A tryptophan on the target, a DMP19 family protein from Bacillaceae, marked the part of the site where the C-terminal end of a 67-residue minibinder came to rest. All structures and binding effects described here came from computation, not measurement.

Target sequence: MKPQMKKSDLQDSNEIWNAVITVMTEYEYPSDSIVGNDTYLLYQYYSELESGGHESLFTWFSETIDMMGILQYSGKITALLEKIGAVEYAAIEKKYMIALWEKYNALENGEIEENAFYSILEKVDGEYYQLDGKLDHFLQNHFVEVHQQLIDIIE

Starting binder sequence: MSPKLRRVFQKYYRLYLESGATVEEIVELFAADVRRQLPGMSERDFERAVNRALAHLKNRKKKLEAR

Backbone model:
């Protein structure tokens, strides 16, 4: 059931941003909503990368990644990033996410040393950070585009 | 996020994980530090930063409680 919000509270992109992330905070993934599921995956990716990089994503999303499989997850997030116009971010994940996930699990299993994982992690997170918040722009546009499918807007 | 805003958020995110403070207490501290460290930030950008921090910490709280 979509949360209800007044049209008067959804007048500009900042209000829409805040409304959509409020919805995503309580979102039960997955649901029968394709737009809801896609927006949830995009937002959680963004949120983890901004807080603790790819290690944070793997730590807090490992259950989802394991359920989907890394090939399906990386393909899905890459496709979603491309769809919203975040092609530079998609390129990073297309190039590195699978290998990075494999090294993350190898480290967790004691199969590699810390420097083998963290040296590549720092490189990949560095490429993400060098884009200097451009992802915010693409997410903002996506949220504006889809919020009416996520929120029951009342007068 | 800008590099400076991201560093401020990561500081308070770690504090949340390491302390017994509530989400609301941490967001309040974060907001005050953003005002202090990024005084030229527009009200629009400040509101987005605070709401983003709140949403992230609420999501983290939910995941921790599920474990």
């Amino acid at each position: 059931m979509k949360p209800q919000m007044k049209k008067s509270d959804l007048q500009d992109s900042n209000e829409i941003w805040n409304a959509v992330i409020t919805v995503m905070t309580e979102y039960e993934y997955p649901s029968d909503s394709i737009v809801g599921n896609d927006t949830y995956l995009l937002y959680q990716y963004y949120s983890e990368l901004e807080s603790g990089g790819h290690e944070s994503l793997f730590t807090w999303f490992s259950e989802t990644i394991d359920m989907m499989g890394i090939l399906q997850y990386s393909g899905k997030i890459t496709a979603l990033l491309e769809k919203i116009g975040a092609v530079e971010y998609a390129a990073i994940e297309k190039k590195y996410m699978i290998a990075l996930w494999e090294k993350y699990n190898a480290l967790e299993n004691g199969e590699i040393e810390e420097n083998a994982f963290y040296s590549i992690l720092e490189k990949v997170d560095g490429e993400y950070y060098q884009l200097d918040g451009k992802l915010d722009h693409f997410l903002q546009n996506h949220f504006v585009e889809v919020h009416q499918q996520l929120i029951d807007i009342i007068e | 996020m800008s590099p400076k805003l991201r560093r401020v958020f990561q500081k308070y995110y770690r504090l949340y994980l390491e302390s017994g403070a509530t989400v609301e207490e941490i967001v309040e501290l974060f907001a005050a530090d953003v005002r202090r460290q990024l005084p030229g930030m527009s009200e629009r950008d400040f509101e987005r930063a605070v709401n983003r921090a709140l949403a992230h910490l609420k999501n983290r709280k939910k995941k921790l409680e599920a474990r």

In the starting design, the binder's N-terminus and first helix lay against target Glu50 and Ser51, while its third helix ran from target Asn14 and Trp17 to that tryptophan, Trp60. Each mutant was made from, and compared with, the best design so far, initially the starting design.

Given P3K, the mutant was expected to equal the starting design in binding. Binder Pro3, in the first helix, had packed against target Asp132, which the lysine only grazed, forming no salt bridge despite its opposite charge. Binder Asn51 also lost its hydrogen bond to target Asn18. Proline was retained.

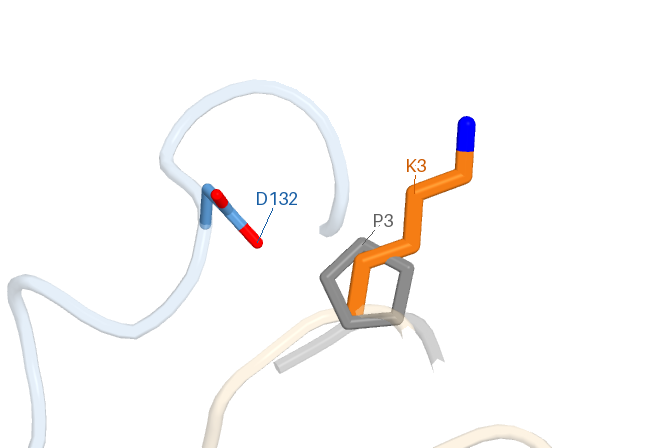
The P3K substitution beside target Asp132, with the old side chain in gray, the new one in orange and the target residue in blue. The close-ups each come from a single predicted structure, whose polar contacts are dashed; the text goes by what most predictions agree on, which may be fewer bonds.

For A55Y, predicted binding was far weaker than that of the starting design. Binder Ala55, in the third helix, had made only light contact with target Ile21, Thr25 and Tyr43. The mutant could not be placed reliably on the target and was dropped. A large, rigid ring may not have fitted the space between the helices.

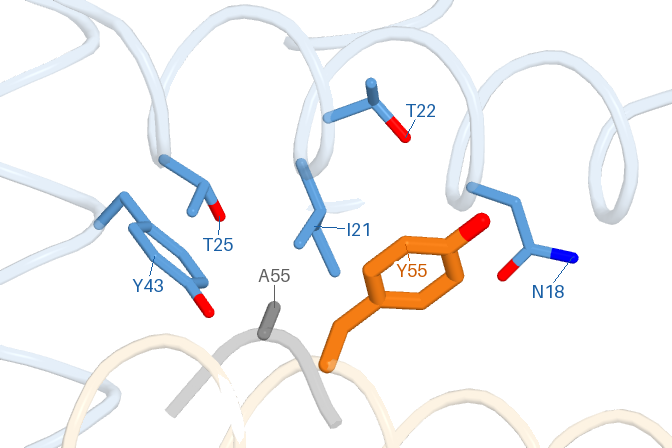
The A55Y substitution with target Asn18, Ile21, Thr22, Thr25 and Tyr43.

K58N was computed to give a looser binder and was not kept. Binder Lys58, in the third helix, had merely brushed target Thr25, yet the asparagine mutant had no well-defined binding mode. So marginal a contact did not explain the decline.

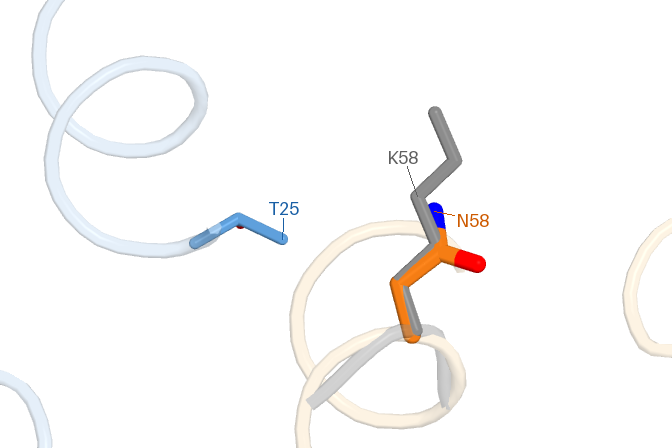
The K58N mutant laid onto the earlier design's pose, near target Thr25.

The binder carrying R60F was predicted to underperform the starting design by a wide margin. Binder Arg60, in the third helix, had formed a salt bridge with target Glu48 and rested against Trp60. Phenylalanine could in principle pack on a tryptophan but could not pair with a carboxylate, a plausible cause of the loss, although the mutant's placement was uncertain. Arginine stayed.

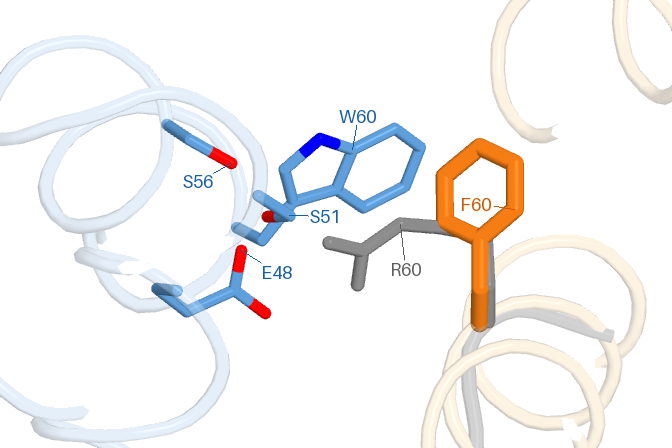
The R60F mutant laid onto the earlier design's pose, with target Glu48, Ser51, Ser56 and Trp60.

Given A55H, binding was expected to fall far short of the starting design's. The light contacts of binder Ala55 with target Ile21, Thr25 and Tyr43 gave way to a complex that could not be modelled with confidence. As with tyrosine, the result suggested that a rigid ring suited this space poorly, and the substitution was discarded.

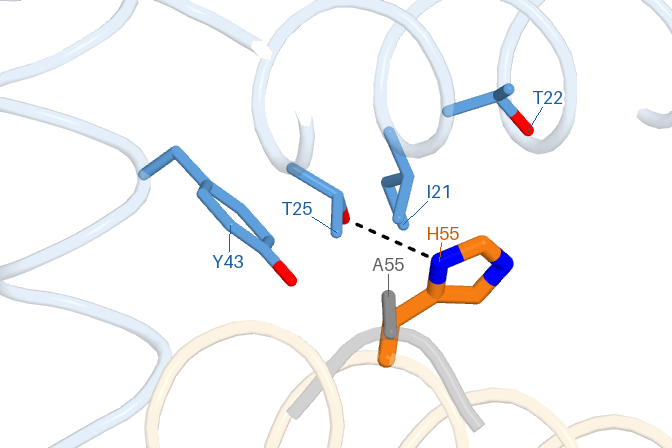
The A55H substitution with target Ile21, Thr22, Thr25 and Tyr43.

For K62Q, predicted binding was on par with the starting design's. Binder Lys62, in the third helix, had skimmed target Thr25 and Glu26. Glutamine skimmed only Thr25, while binder Arg52 gained packing against target Trp17. The charge at this peripheral position appeared to matter little, and lysine was left in place.

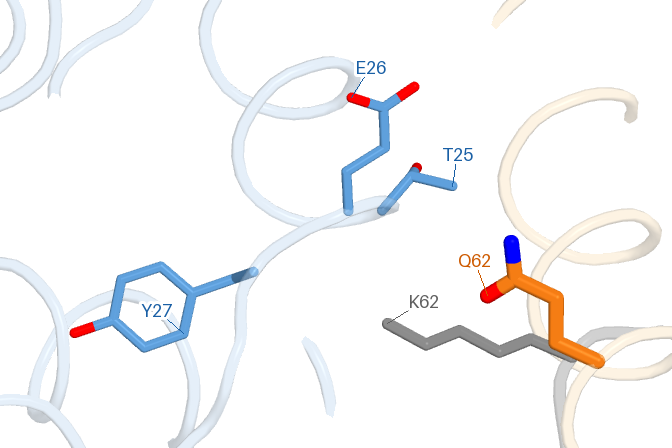
The K62Q substitution with target Thr25, Glu26 and Tyr27.

R6K was computed to give a much looser binder and was rejected. Binder Arg6, in the first helix, had packed against target Glu50 and Tyr129 and formed a salt bridge with Glu50. No dependable pose emerged with lysine. Because the positive charge was conserved, the reach or flat guanidinium group of arginine probably mattered.

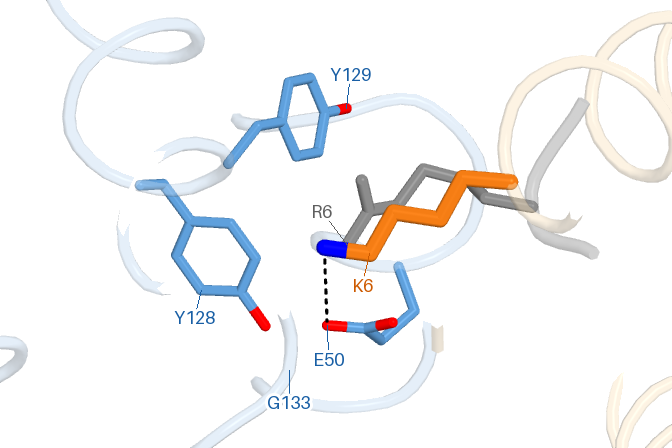
The R6K substitution with target Glu50, Tyr128, Tyr129 and Gly133.

The binder carrying R6N greatly underperformed the starting design in predicted binding. Its position on the target was unresolved, but a short, neutral asparagine could not reproduce the salt bridge to target Glu50 and was unlikely to pack as well against Tyr129. Together with the lysine result, this pointed to a need for arginine itself, which was kept.

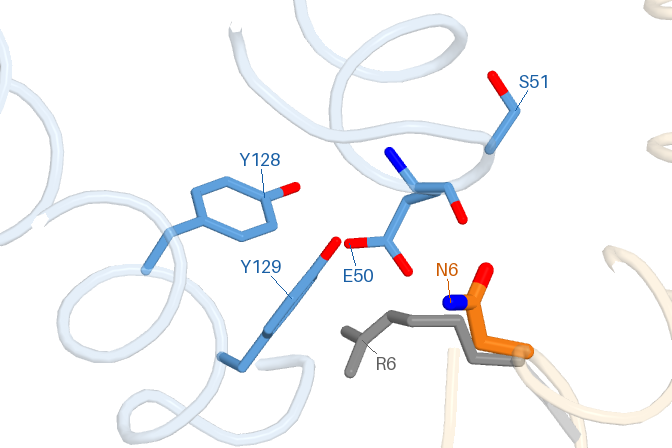
The R6N mutant laid onto the earlier design's pose, with target Glu50, Ser51, Tyr128 and Tyr129.

Given Q10H, the mutant was expected to fall far below the starting design in binding and was set aside. Binder Gln10, in the first helix, had hydrogen-bonded to the backbone of target Glu50 and Ser51 and packed against Ser51. The histidine mutant yielded no trustworthy arrangement. Backbone groups have little freedom to adjust, so an imidazole may have missed the geometry that the flexible amide reached.

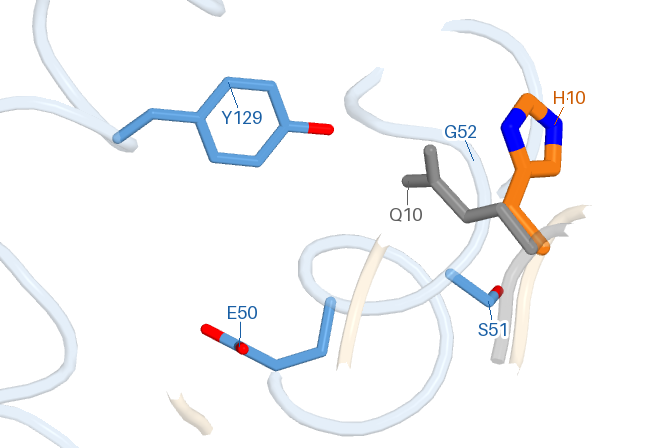
The Q10H substitution with target Glu50, Ser51, Gly52 and Tyr129.

For A55Q, predicted binding was stronger than the starting design's. Where alanine had scarcely reached the target, binder Gln55 packed against target Ile21 and Thr22 and hydrogen-bonded to Thr25. A slender, flexible side chain with a polar tip apparently filled a space that the rings of tyrosine and histidine could not use. This mutant became the best design so far.

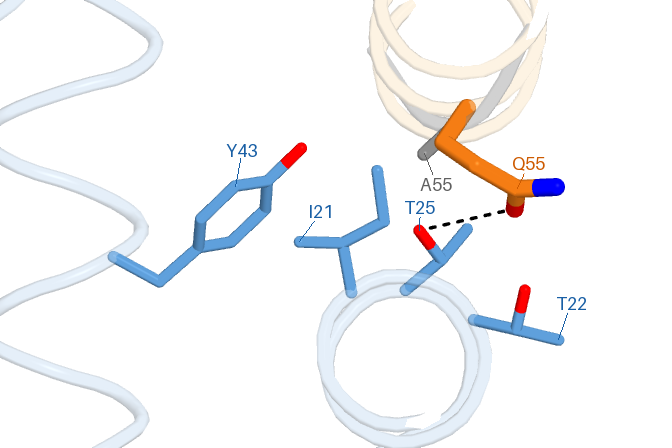
The A55Q substitution with target Ile21, Thr22, Thr25 and Tyr43.

Y13V was computed to give a much tighter binder than the A55Q design. At binder position 13, in the first helix, valine packed against target Ser51 just as tyrosine had. The differences from the A55Q model lay elsewhere: binder Arg6 and Phe9 gained packing against target Glu50, and binder Leu17 against target Trp60, while binder His56 lost its packing against target Ser47. Removing the bulky ring may have let the first helix settle closer. Y13V was carried forward with A55Q.

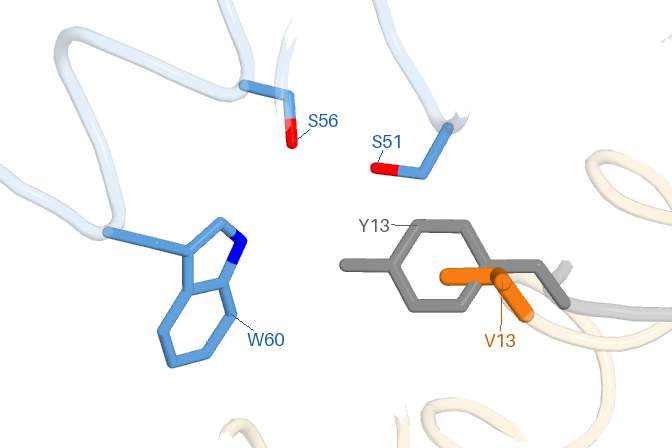
The Y13V substitution with target Ser51, Ser56 and Trp60.

The binder carrying R52F was predicted to outperform the best design so far. Binder Arg52, in the third helix, had packed against and hydrogen-bonded to target Tyr46 and formed a salt bridge with Asp136. Phenylalanine gave up those polar bonds and nestled against target Trp17, Ile21, Tyr46 and Ser47, a largely hydrophobic patch that seemed to prefer a nonpolar partner. Hydrogen bonds also appeared between the binder's Met1 backbone and target Tyr46 and between binder Asp45 and target Asn14, while that between binder Asn51 and target Asn18 was lost. R52F joined the retained substitutions.

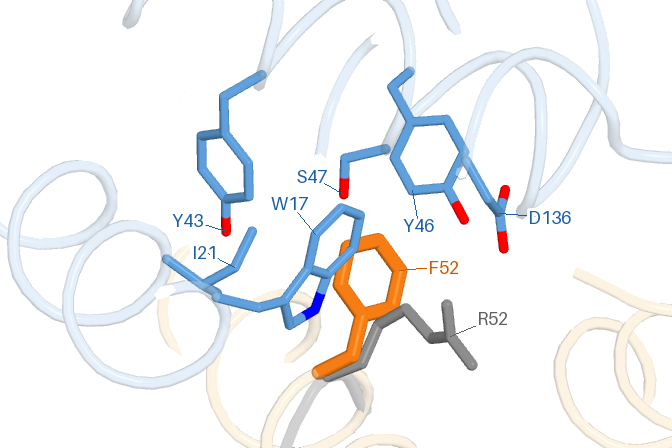
The R52F substitution with target Trp17, Ile21, Tyr43, Tyr46, Ser47 and Asp136.

Given F52L, the mutant was expected to bind about as well as the best design so far. Leucine kept the packing against target Ile21 and Tyr46 but not Trp17 or Ser47, and the binder's Met1 backbone lost its bond to Tyr46. Meanwhile, binder Arg48 gained a salt bridge with target Asp136, and binder Arg60 a hydrogen bond to target Ser56. Hydrophobic character thus seemed more important here than aromaticity, although the new polar contacts may have compensated. Phenylalanine was retained.

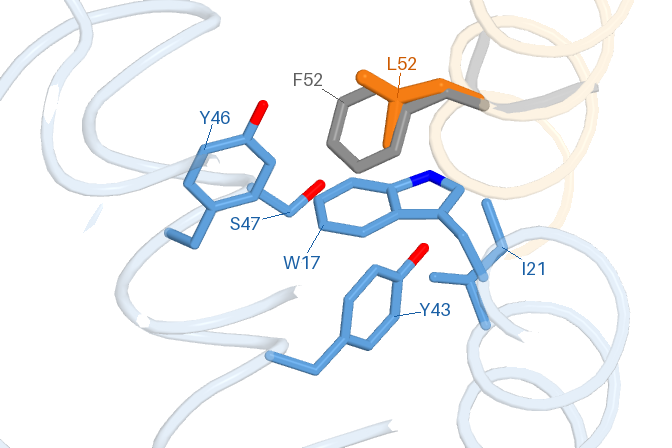
The F52L substitution with target Trp17, Ile21, Tyr43, Tyr46 and Ser47.

For F9T, predicted binding was level with the best design so far. Binder Phe9, in the first helix, had lain against target Glu50 and Ser51, whereas threonine only grazed Ser51. The binder also lost the Met1 backbone bond to target Tyr46 and the packing of its Pro3 and Val13 against target Asp132 and Ser51, respectively, while its Asn51 regained a hydrogen bond to target Asn18. The ring appeared dispensable, although the contacts did not explain why these losses cost so little. The substitution was not adopted.

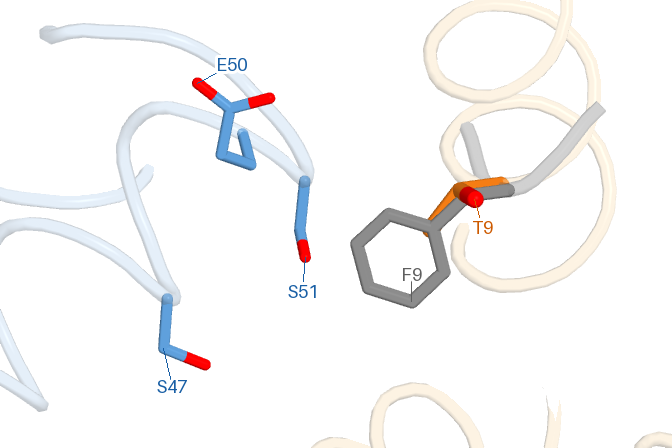
The F9T substitution with target Ser47, Glu50 and Ser51.

R44E was computed to leave binding about the same. In the best design so far, binder Arg44, early in the third helix, formed a salt bridge with target Asp12. Glutamate made only a glancing contact with target Asn14, and binder Asp45 lost its hydrogen bond to that residue. Tolerance of a charge reversal suggested that these outlying polar contacts contributed little, perhaps because water competed for them. Arginine remained.

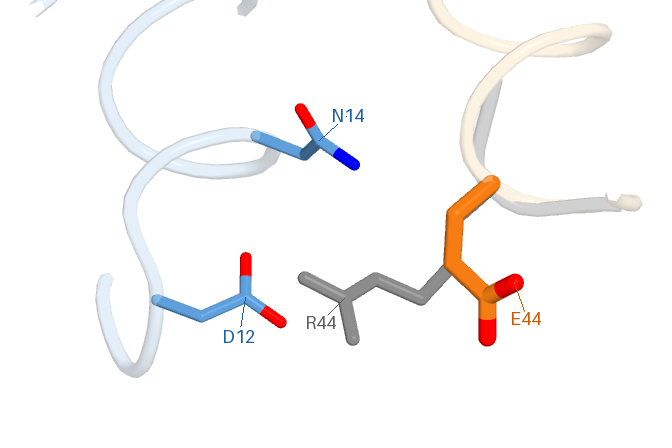
The R44E substitution with target Asp12 and Asn14.

The binder carrying M1H matched the best design so far in predicted binding. At the binder's N-terminus, histidine preserved methionine's backbone hydrogen bonds to target Tyr46, Glu50 and Asp136 and its packing against Glu50. It added side-chain hydrogen bonds to Tyr46 and Glu50 and packing against Tyr46, but the cost of shedding water from these polar groups may have offset the new contacts. Methionine was kept.

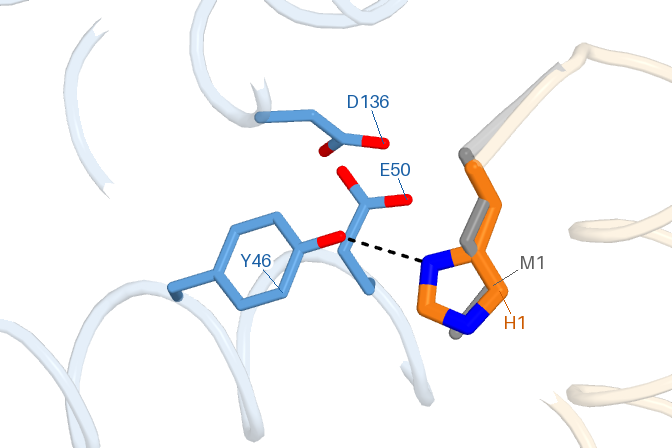
The M1H substitution with target Tyr46, Glu50 and Asp136.

The best design overall combined Y13V, R52F and A55Q. It was predicted to bind far better than the starting design, and its interface was modelled with confidence.

Final binder sequence: MSPKLRRVFQKYVRLYLESGATVEEIVELFAADVRRQLPGMSERDFERAVNFALQHLKNRKKKLEAR

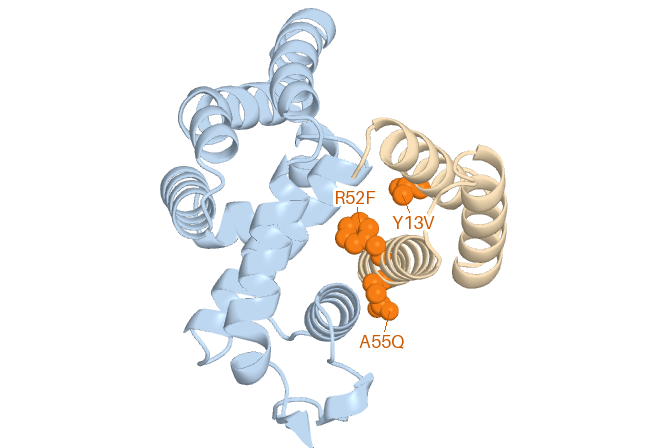
The whole final complex, with the target in pale blue, the binder in pale orange and the side chains that differ from the start as orange spheres.

Taken together, the predictions favored a binder with precise polar contacts around target Glu48, Glu50 and Ser51. These came from binder Arg6, pairing with target Glu50 and lying against Tyr129; binder Gln10, reaching the target backbone; and binder Arg60, pairing with target Glu48 beside Trp60. They also favored a compact valine over tyrosine at binder position 13, a hydrophobic phenylalanine or leucine at position 52 against target Ile21 and Tyr46, and a flexible glutamine at position 55 to meet target Ile21, Thr22 and Thr25.

The predictions argued against tyrosine or histidine rings at binder position 55, lysine or asparagine at 6, histidine at 10, phenylalanine at 60 and, for unclear reasons, asparagine at 58. Binder positions 1, 3, 9, 44 and 62 each tolerated the one substitution tried, with no clear change in predicted binding.